# Side-chain requirements of a nanobody interface on ParE

The surface considered here is a largely helical face of the plasmid stabilization protein ParE from Alphaproteobacteria, where aromatic side chains lie among acidic and basic ones. The binder covering it is a nanobody (VHH) of 126 residues. All structures and outcomes are computed, so every change in binding is a prediction and not a measurement.

Target sequence: MQSHDLTLAAEEDLRGIWRYTYETWGFDQAETYFDRIEACCEAVGRKQAQSRALDGLPDGIRIHRCEHHYIVWLDGDRPIIIAILHERMDFMRRLKDRL

Starting nanobody: QVQLVESGGGLVQAGGSLRLSCAASGRTFDILKTGWFRQAQGKEREFVATIFWSDGETYYTNSVKGRFTISRDDATNTVYLQMNSLKPEDTAIYYCAAKTNRRSLYKFKPSDYDYWGQGTQVTVSS

The two are predicted to dock like this:
């Protein structure tokens, strides 16, 4: 049983990360980077990722920086990852439609 | 249950071509992606190529990109691997694999696939 869930939007974020990395750097680098992202998602689900809240987001929303992305989730017994956003993205703008 | 049967392997000279087939039967509607893996003697099974059934997205390991093409005939539930410009290092048993669960769709390790064929030998002579 998986330790966490992803929303459809977060699944699309993962697809985009894979496609971009594959097209830009090739299969080996995409696989390596994606393994790191998946490991961070597992750490979130196991409550082992260092997390923090952000001002302006609802209570219960946590974030963790993983490589060049932020993993964003609804905290709880079984965390729900709602976004995986590149570090240069406008966080608050990208998240408001998912909350 | 999904069953997969590979065919089309054989002996070929370096620079030659082969086309492998992977015929799927059973609960084929559940298949999300099909992949080809290969295992050279004394080595671990490694990823070669995959095709997603819903949208036809394809991904290739670096060493075969540009030489191999994966495709699917949805009328017959058969996935093909066209292998061109074959090299001796392509010598291996080639396995077809299918994934039917949505977890970790963008992971391409042998453990990420649910069903496997028995394999077909490809031997490339110099």
């Amino acid at each position: 049983m998986q330790s966490h869930d992803l929303t459809l939007a977060a699944e699309e974020d993962l697809r985009g990360i894979w496609r971009y990395t594959y097209e830009t750097w090739g299969f080996d680098q995409a696989e390596t980077y994606f393994d790191r992202i998946e490991a961070c998602c597992e750490a979130v689900g196991r409550k082992q990722a260092q997390s923090r809240a952000l001002d302006g987001l609802p209570d219960g929303i946590r974030i963790h920086r993983c490589e060049h992305h932020y993993i964003v989730w609804l905290d709880g017994d079984r965390p729900i990852i709602i976004a995986i956003l590149h570090e240069r993205m406008d966080f608050m703008r990208r998240l408001k439609d998912r909350l | 249950q999904v069953q997969l049967v590979e065919s089309g392997g054989g002996l070929v000279q370096a620079g030659g071509s082969l086309r492998l087939s992977c015929a799927a039967s059973g609960r084929t509607f559940d298949i999300l992606k099909t992949g080809w893996f290969r295992q050279a003697q004394g080595k671990e099974r490694e990823f070669v190529a995959t095709i997603f059934w819903s949208d036809g997205e394809t991904y290739y390991t670096n060493s075969v990109k540009g030489r191999f093409t994966i495709s699917r005939d949805d009328a017959t539930n058969t996935v093909y691997l066209q292998m061109n410009s074959l090299k001796p290092e392509d010598t291996a048993i080639y396995y077809c694999a299918a994934k039917t669960n949505r977890r970790s769709l963008y992971k391409f390790k042998p453990s990420d696939y649910d069903y496997w064929g028995q394999g077909t030998q490809v031997t490339v002579s110099s």

Numbering is sequential along each chain and follows no antibody scheme. At the outset, nanobody residues F47, Y59, Y106 and F108 cover an aromatic patch formed by target W18, Y22, F27 and F34, with salt bridges around it. Each round makes substitutions in the best nanobody so far, called the template, and is judged against it.

## 1. K107N

K107N appears to improve predicted binding to ParE. In CDR3, the lysine forms a salt bridge with target D35 and rests against target E38, whereas the asparagine only grazes E38. The contacts do not explain the gain, although an exposed salt bridge can be worth little once desolvation and lost flexibility are paid for. N107 enters the template.

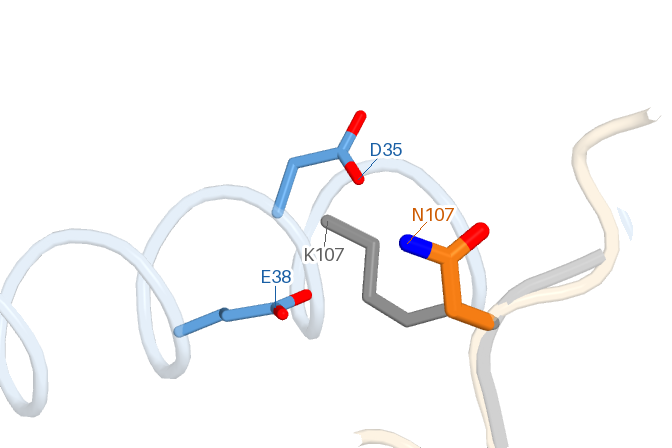
K107N beside target D35 and E38, with the old side chain in gray, the new one in orange and target residues in blue. In every panel, a dashed line is a polar contact in that particular model; a bond that most other predictions lack is treated as absent in the text.

## 2. R103H

Engineered into the template, R103H is predicted to preserve binding. Both side chains at this CDR3 position lie against Q2, in a loop at the target's N-terminus, and histidine adds a hydrogen bond to it. A bond at this peripheral site may do little more than replace one to water. The template is unchanged.

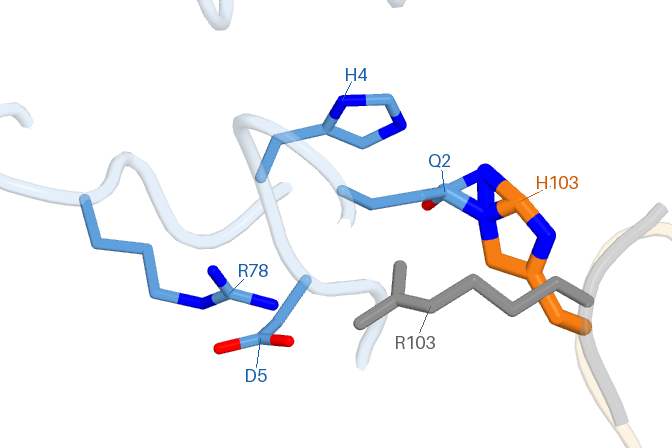
R103H with target Q2, H4, D5 and R78.

## 3. Y106F

For Y106F, the computed affinity declines from that of the template. Either ring at this CDR3 position packs against target R15, W18 and F34. Only the hydroxyl is removed, and it has no evident bonding partner, so the contacts leave the decline unexplained. Tyrosine stays.

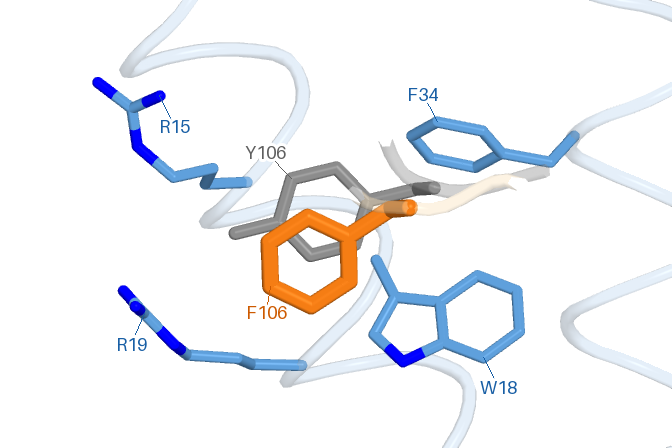
Y106F among target R15, W18, R19 and F34.

## 4. D55N, Y59L, S104A and Y106H

Together, D55N, Y59L, S104A and Y106H appear to impair predicted binding severely. In CDR2, N55 gives up the aspartate's salt bridge to target R15, while L59 still meets target W18 and Y22. In CDR3, A104 loses a marginal contact with target E38, and H106 keeps W18 and F34 but exchanges R15 for L14. Lost charge pairing and smaller side chains over the aromatic patch may both contribute. None is retained.

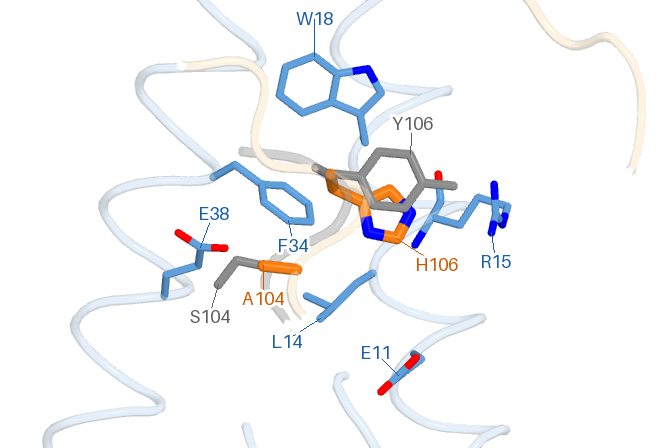
Y106H and S104A with target E11, L14, R15, W18, F34 and E38.

## 5. D55S, E57Q and Y59H

Introduced into the template, D55S, E57Q and Y59H greatly loosen modelled binding. Previously, D55 pairs with target R15, E57 with R15 and R19, and Y59 lies on W18 and Y22. The variant cannot be placed reliably on the target, so its contacts are unknown. Removing both CDR2 carboxylates opposite the arginines is a plausible cause, inseparable here from the change of ring. The set is discarded.

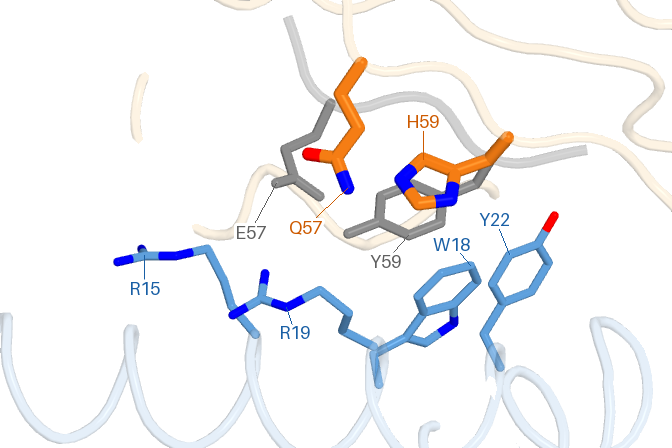
Y59H and E57Q with target R15, W18, R19 and Y22.

## 6. F108Y

With F108Y, predicted affinity shows no real departure from the template. The CDR3 ring keeps its packing against target W18 and F27, and its new hydroxyl hydrogen-bonds to W18. Nanobody Y106 also reaches target L14. The site seems to accommodate a polar group without rewarding it, and F108 remains.

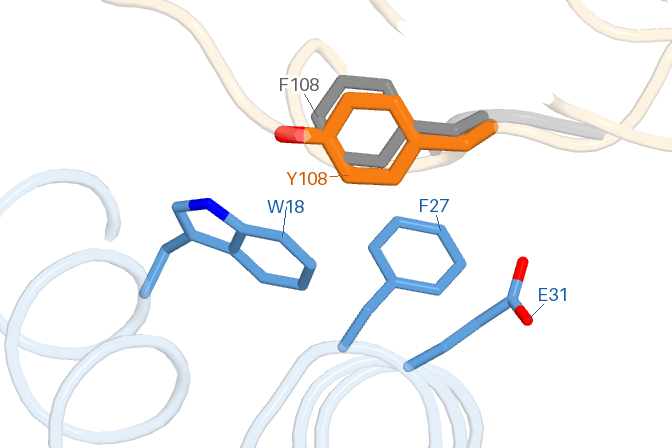
F108Y beside target W18, F27 and E31.

## 7. D55Q, Y59R and S104N

D55Q, Y59R and S104N appear to weaken computed binding sharply. Q55 loses the salt bridge to target R15, and N104, like serine, only brushes target E38. R59 still lies against target W18 and Y22, but brings positive charge toward the target's arginines, which may be unfavorable. A new backbone hydrogen bond between nanobody Y106 and W18 does not compensate, and the template stands.

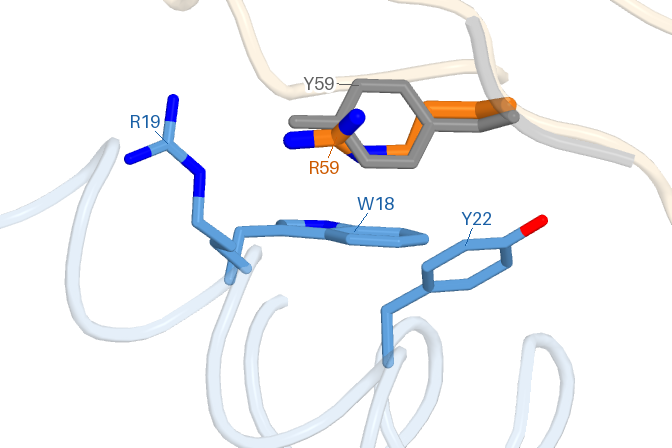
Y59R with target W18, R19 and Y22.

## 8. E57D, R103H, Y106F and F108Y

Engineered into the template together, E57D, R103H, Y106F and F108Y tighten predicted binding. The shorter D57 keeps the salt bridge to target R19 but loses R15, and nanobody D55 now pairs with R19 too. H103 and Y108 hydrogen-bond to target Q2 and W18, respectively. F106 adds target L14 to its packing partners, and nanobody L105 settles against target E11, although R102 now lies near the like charge of target R15.

Singly, R103H and F108Y are neutral and Y106F is unfavorable. The gain may therefore come from E57D, which is not tested alone, or from the way the substitutions fit together. All four are carried forward.

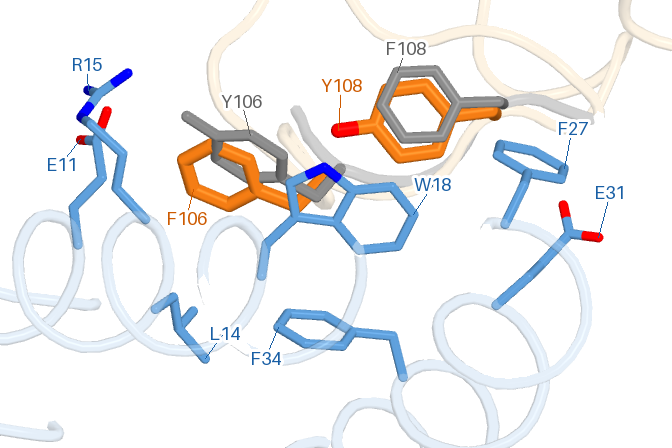
Y106F and F108Y with target E11, L14, R15, W18, F27, E31 and F34.

## 9. L105A

For L105A, modelled affinity falls far below that of the template. The CDR3 leucine packs against target E11, while alanine makes only a glancing contact with target E38. Nanobody F106 takes up contact with E11, but the salt bridge from D55 to target R19 and the hydrogen bond from H103 to target Q2 disappear. These wider losses suggest that the leucine's bulk helps seat the loop. L105 is kept.

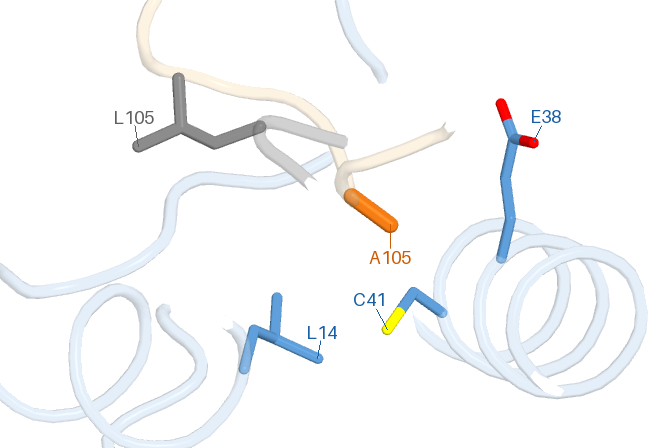
L105A, with the old binder laid onto the new pose, near target L14, E38 and C41.

## 10. H103Y, S104G and F106Y

H103Y, S104G and F106Y appear to impair predicted binding. Y103 keeps its hold on target Q2, adding a hydrogen bond to E42 and packing on H4, and Y106 has the same partners as phenylalanine. Glycine, however, loses the hydrogen bond that S104 now makes to target E38, and nanobody L105 leaves target E11. A more flexible loop may outweigh the new peripheral contacts. The template is unchanged.

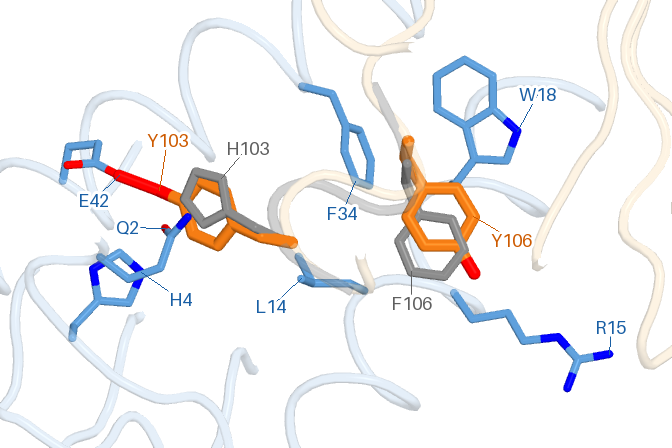
F106Y and H103Y with target Q2, H4, L14, R15, W18, F34 and E42.

## 11. D57K, S104W and Y108R

Built into the template, D57K, S104W and Y108R are predicted to loosen binding greatly. Charge reversal at 57 removes the salt bridge to target R19. W104 trades the serine's hydrogen bond for extensive packing, including target L6, L14, F34, I37 and C41. R108 stays on target W18 and F27 and pairs with D35, but loses the hydrogen bond to W18. Meanwhile, nanobody R102 and L105 lose their contacts with target E11, and F106 leaves L14. The tryptophan may be displacing its neighbors, though its effect is not isolated. None is adopted.

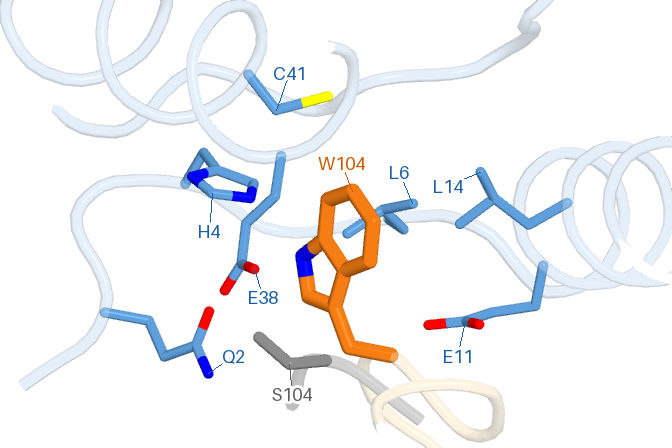
S104W with target Q2, H4, L6, E11, L14, E38 and C41.

## 12. S104G, N107R and S111K

With S104G, N107R and S111K, computed affinity declines steeply. Where asparagine makes only slight contact, R107 forms salt bridges with target E31, D35 and E38. G104 loses its hydrogen bond to E38, and CDR3 position 111 remains away from the target. The links from nanobody D55 to target R19 and from H103 to target Q2 also break. As in round 1, salt bridges from 107 accompany the poorer design, although here the glycine could be responsible. The template stands.

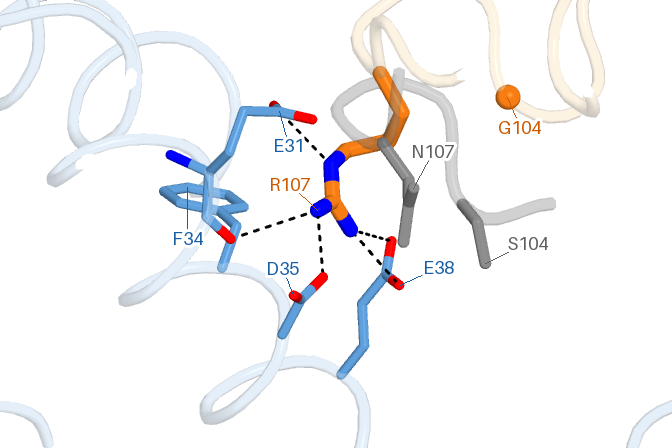
N107R and S104G with target E31, F34, D35 and E38.

## 13. D57A, R102Q and F106A

D57A, R102Q and F106A appear to impair modelled binding severely. A57 and Q102 lose the salt bridges to target R19 and E11, respectively, and A106 retains only target F34 of the ring's partners. The nanobody shifts, and even its framework residue N62 loses a hydrogen bond to the backbone of target F27. The substitutions probably remove several anchors at once, and are discarded.

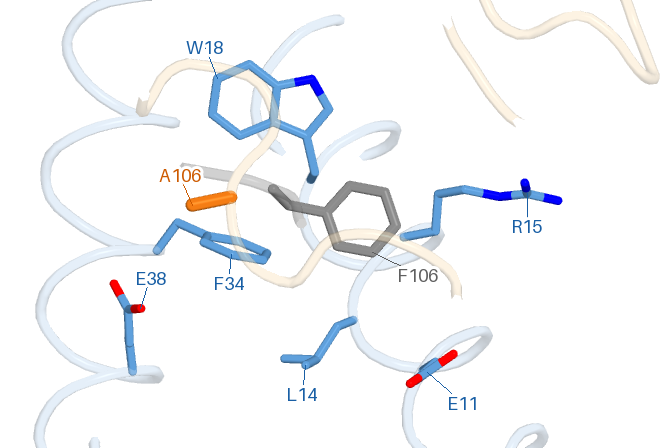
F106A with target E11, L14, R15, W18, F34 and E38.

## 14. F29S

Engineered into the template, F29S leaves predicted binding essentially intact. This CDR1 position makes no persistent contact with ParE as either residue, which probably explains its tolerance. F29 remains.

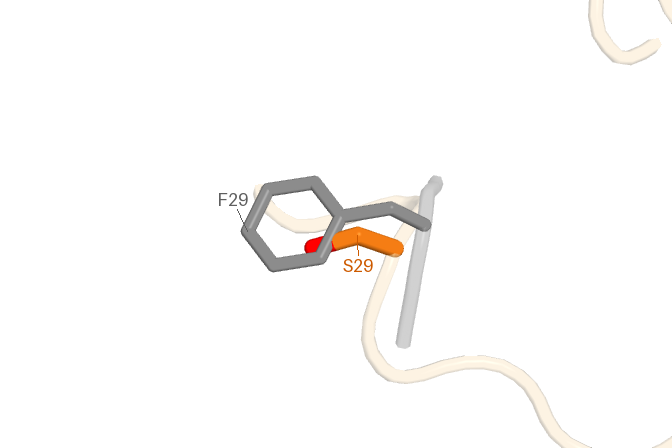
F29S, with no target residue close enough to be drawn.

## 15. F52S, D57F, L105M and F106L

For F52S, D57F, L105M and F106L, the prediction is a large decline in affinity. In CDR2, S52 loses a faint contact with target R15, and F57 lies against target R19 without a salt bridge. M105 spreads over target E11, L14 and R15, while L106 leaves L14, R15 and W18 and sits on F34 and E38. The pose shifts, as it does when 106 loses its ring and 57 its charge in round 13, suggesting that one or both help fix the orientation. None is retained.

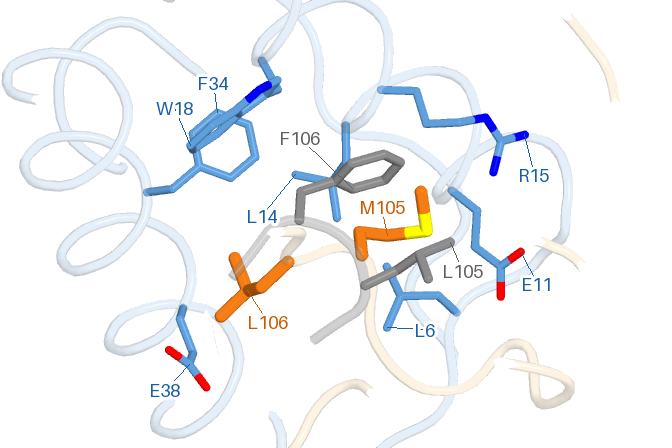
F106L and L105M with target L6, E11, L14, R15, W18, F34 and E38.

## 16. W53I, T58I and H103Y

W53I, T58I and H103Y appear to have no appreciable effect on predicted binding. Neither CDR2 position engages the target steadily, before or after. Y103 still packs against target Q2 but lacks the histidine's hydrogen bond, consistent with round 2 in suggesting that this bond matters little. The template is unchanged.

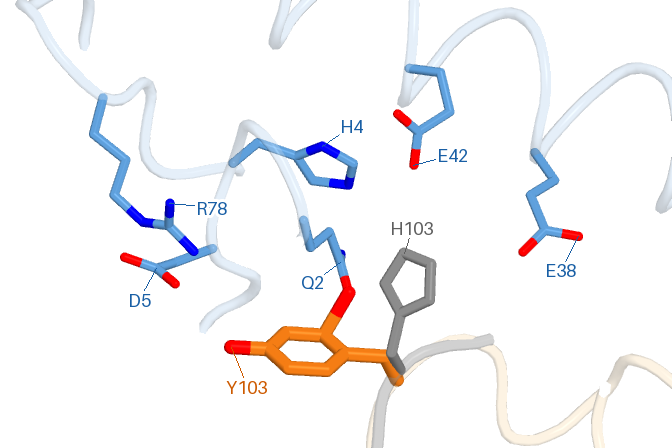
H103Y with target Q2, H4, D5, E38, E42 and R78.

## 17. D55W, R102Y, F106Y and Y108R

Placed in the template, D55W, R102Y, F106Y and Y108R greatly loosen computed binding. In the template, D55 and R102 pair with target R19 and E11, and the rings at 106 and 108 flank target W18. The variant yields no dependable model of the complex. Losing those charge pairs and the ring at 108 may be too much at once, but no single cause can be assigned. The set is discarded.

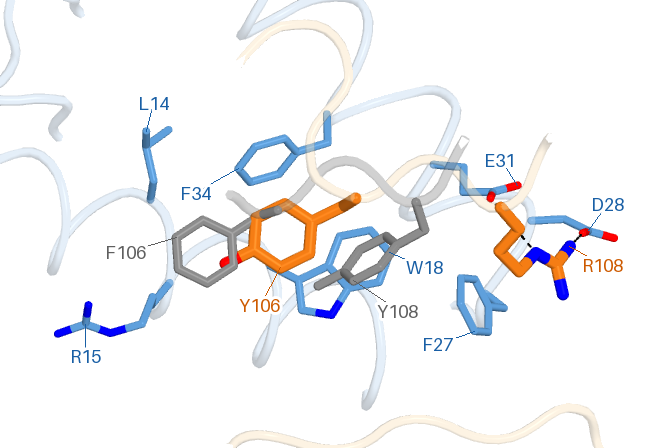
F106Y and Y108R with target L14, R15, W18, F27, D28, E31 and F34.

## 18. S54A, D55T and D112T

With S54A, D55T and D112T, predicted affinity improves on that of the template. Position 54 in CDR2 and position 112 in CDR3 have no lasting target contact in either form. T55 exchanges a salt bridge with target R19 for packing against R15, and nanobody N107 now rests on target E38. Because D57 still pairs with R19, another carboxylate may be dispensable, though indirect effects of the other substitutions cannot be excluded. All three are retained.

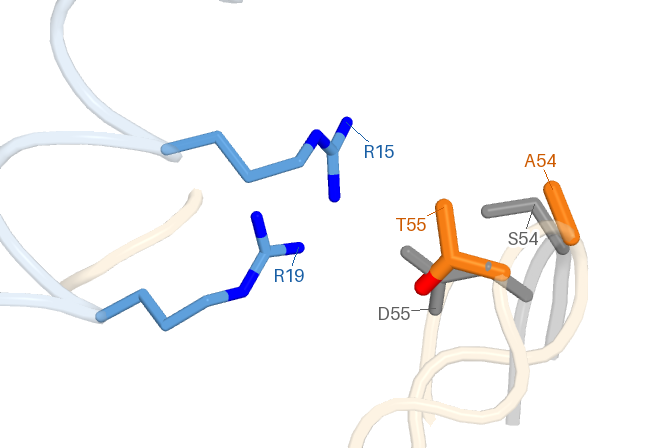
D55T and S54A with target R15 and R19.

## The resulting design and what ParE favors

The best design is that of round 18, which is predicted to bind far better than the starting nanobody, with a confidently modelled interface. It carries S54A, D55T, E57D, R103H, Y106F, K107N, F108Y and D112T.

Final nanobody: QVQLVESGGGLVQAGGSLRLSCAASGRTFDILKTGWFRQAQGKEREFVATIFWATGDTYYTNSVKGRFTISRDDATNTVYLQMNSLKPEDTAIYYCAAKTNRHSLFNYKPSTYDYWGQGTQVTVSS

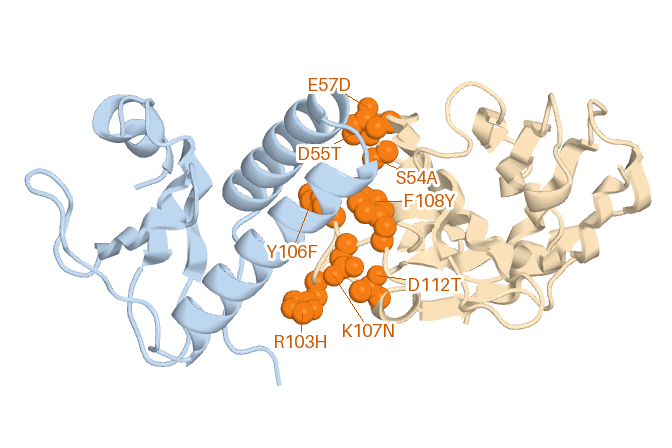
The whole final complex, with the target in pale blue, the binder in pale orange and side chains that differ from the start as orange spheres.

The predictions favor aromatic cover around target W18. Nanobody F106 spans target L14, R15, W18 and F34, Y108 meets W18 and F27, and Y59 meets W18 and Y22. Phenylalanine and tyrosine both serve at 106 and 108, with the preference at 106 depending on context. Framework residues F47, Y60, N62 and K65 complete the contact around target Y22, F27 and D28, but are never varied.

Around this core, the predictions favor an acidic residue at nanobody position 57 opposite target R19, and leucine rather than alanine at 105 against target E11. The salt bridges from R102 to target E11 and from K109 to target E31 and D35 persist, although neither is tested alone. Small polar residues suit 104 and 107, serine and asparagine respectively, near target E38. Threonine is acceptable at 55 with D57 present, and 103 tolerates arginine, histidine or tyrosine.

The clearest changes to avoid are truncating L105 and restoring lysine at 107. On the evidence of combined substitutions, the predictions also disfavor removing the charge at 57, replacing the rings at 59, 106 or 108 with smaller or charged side chains, and placing glycine or tryptophan at 104. Additional contacts are not favored when they come at the expense of those that seat the loops.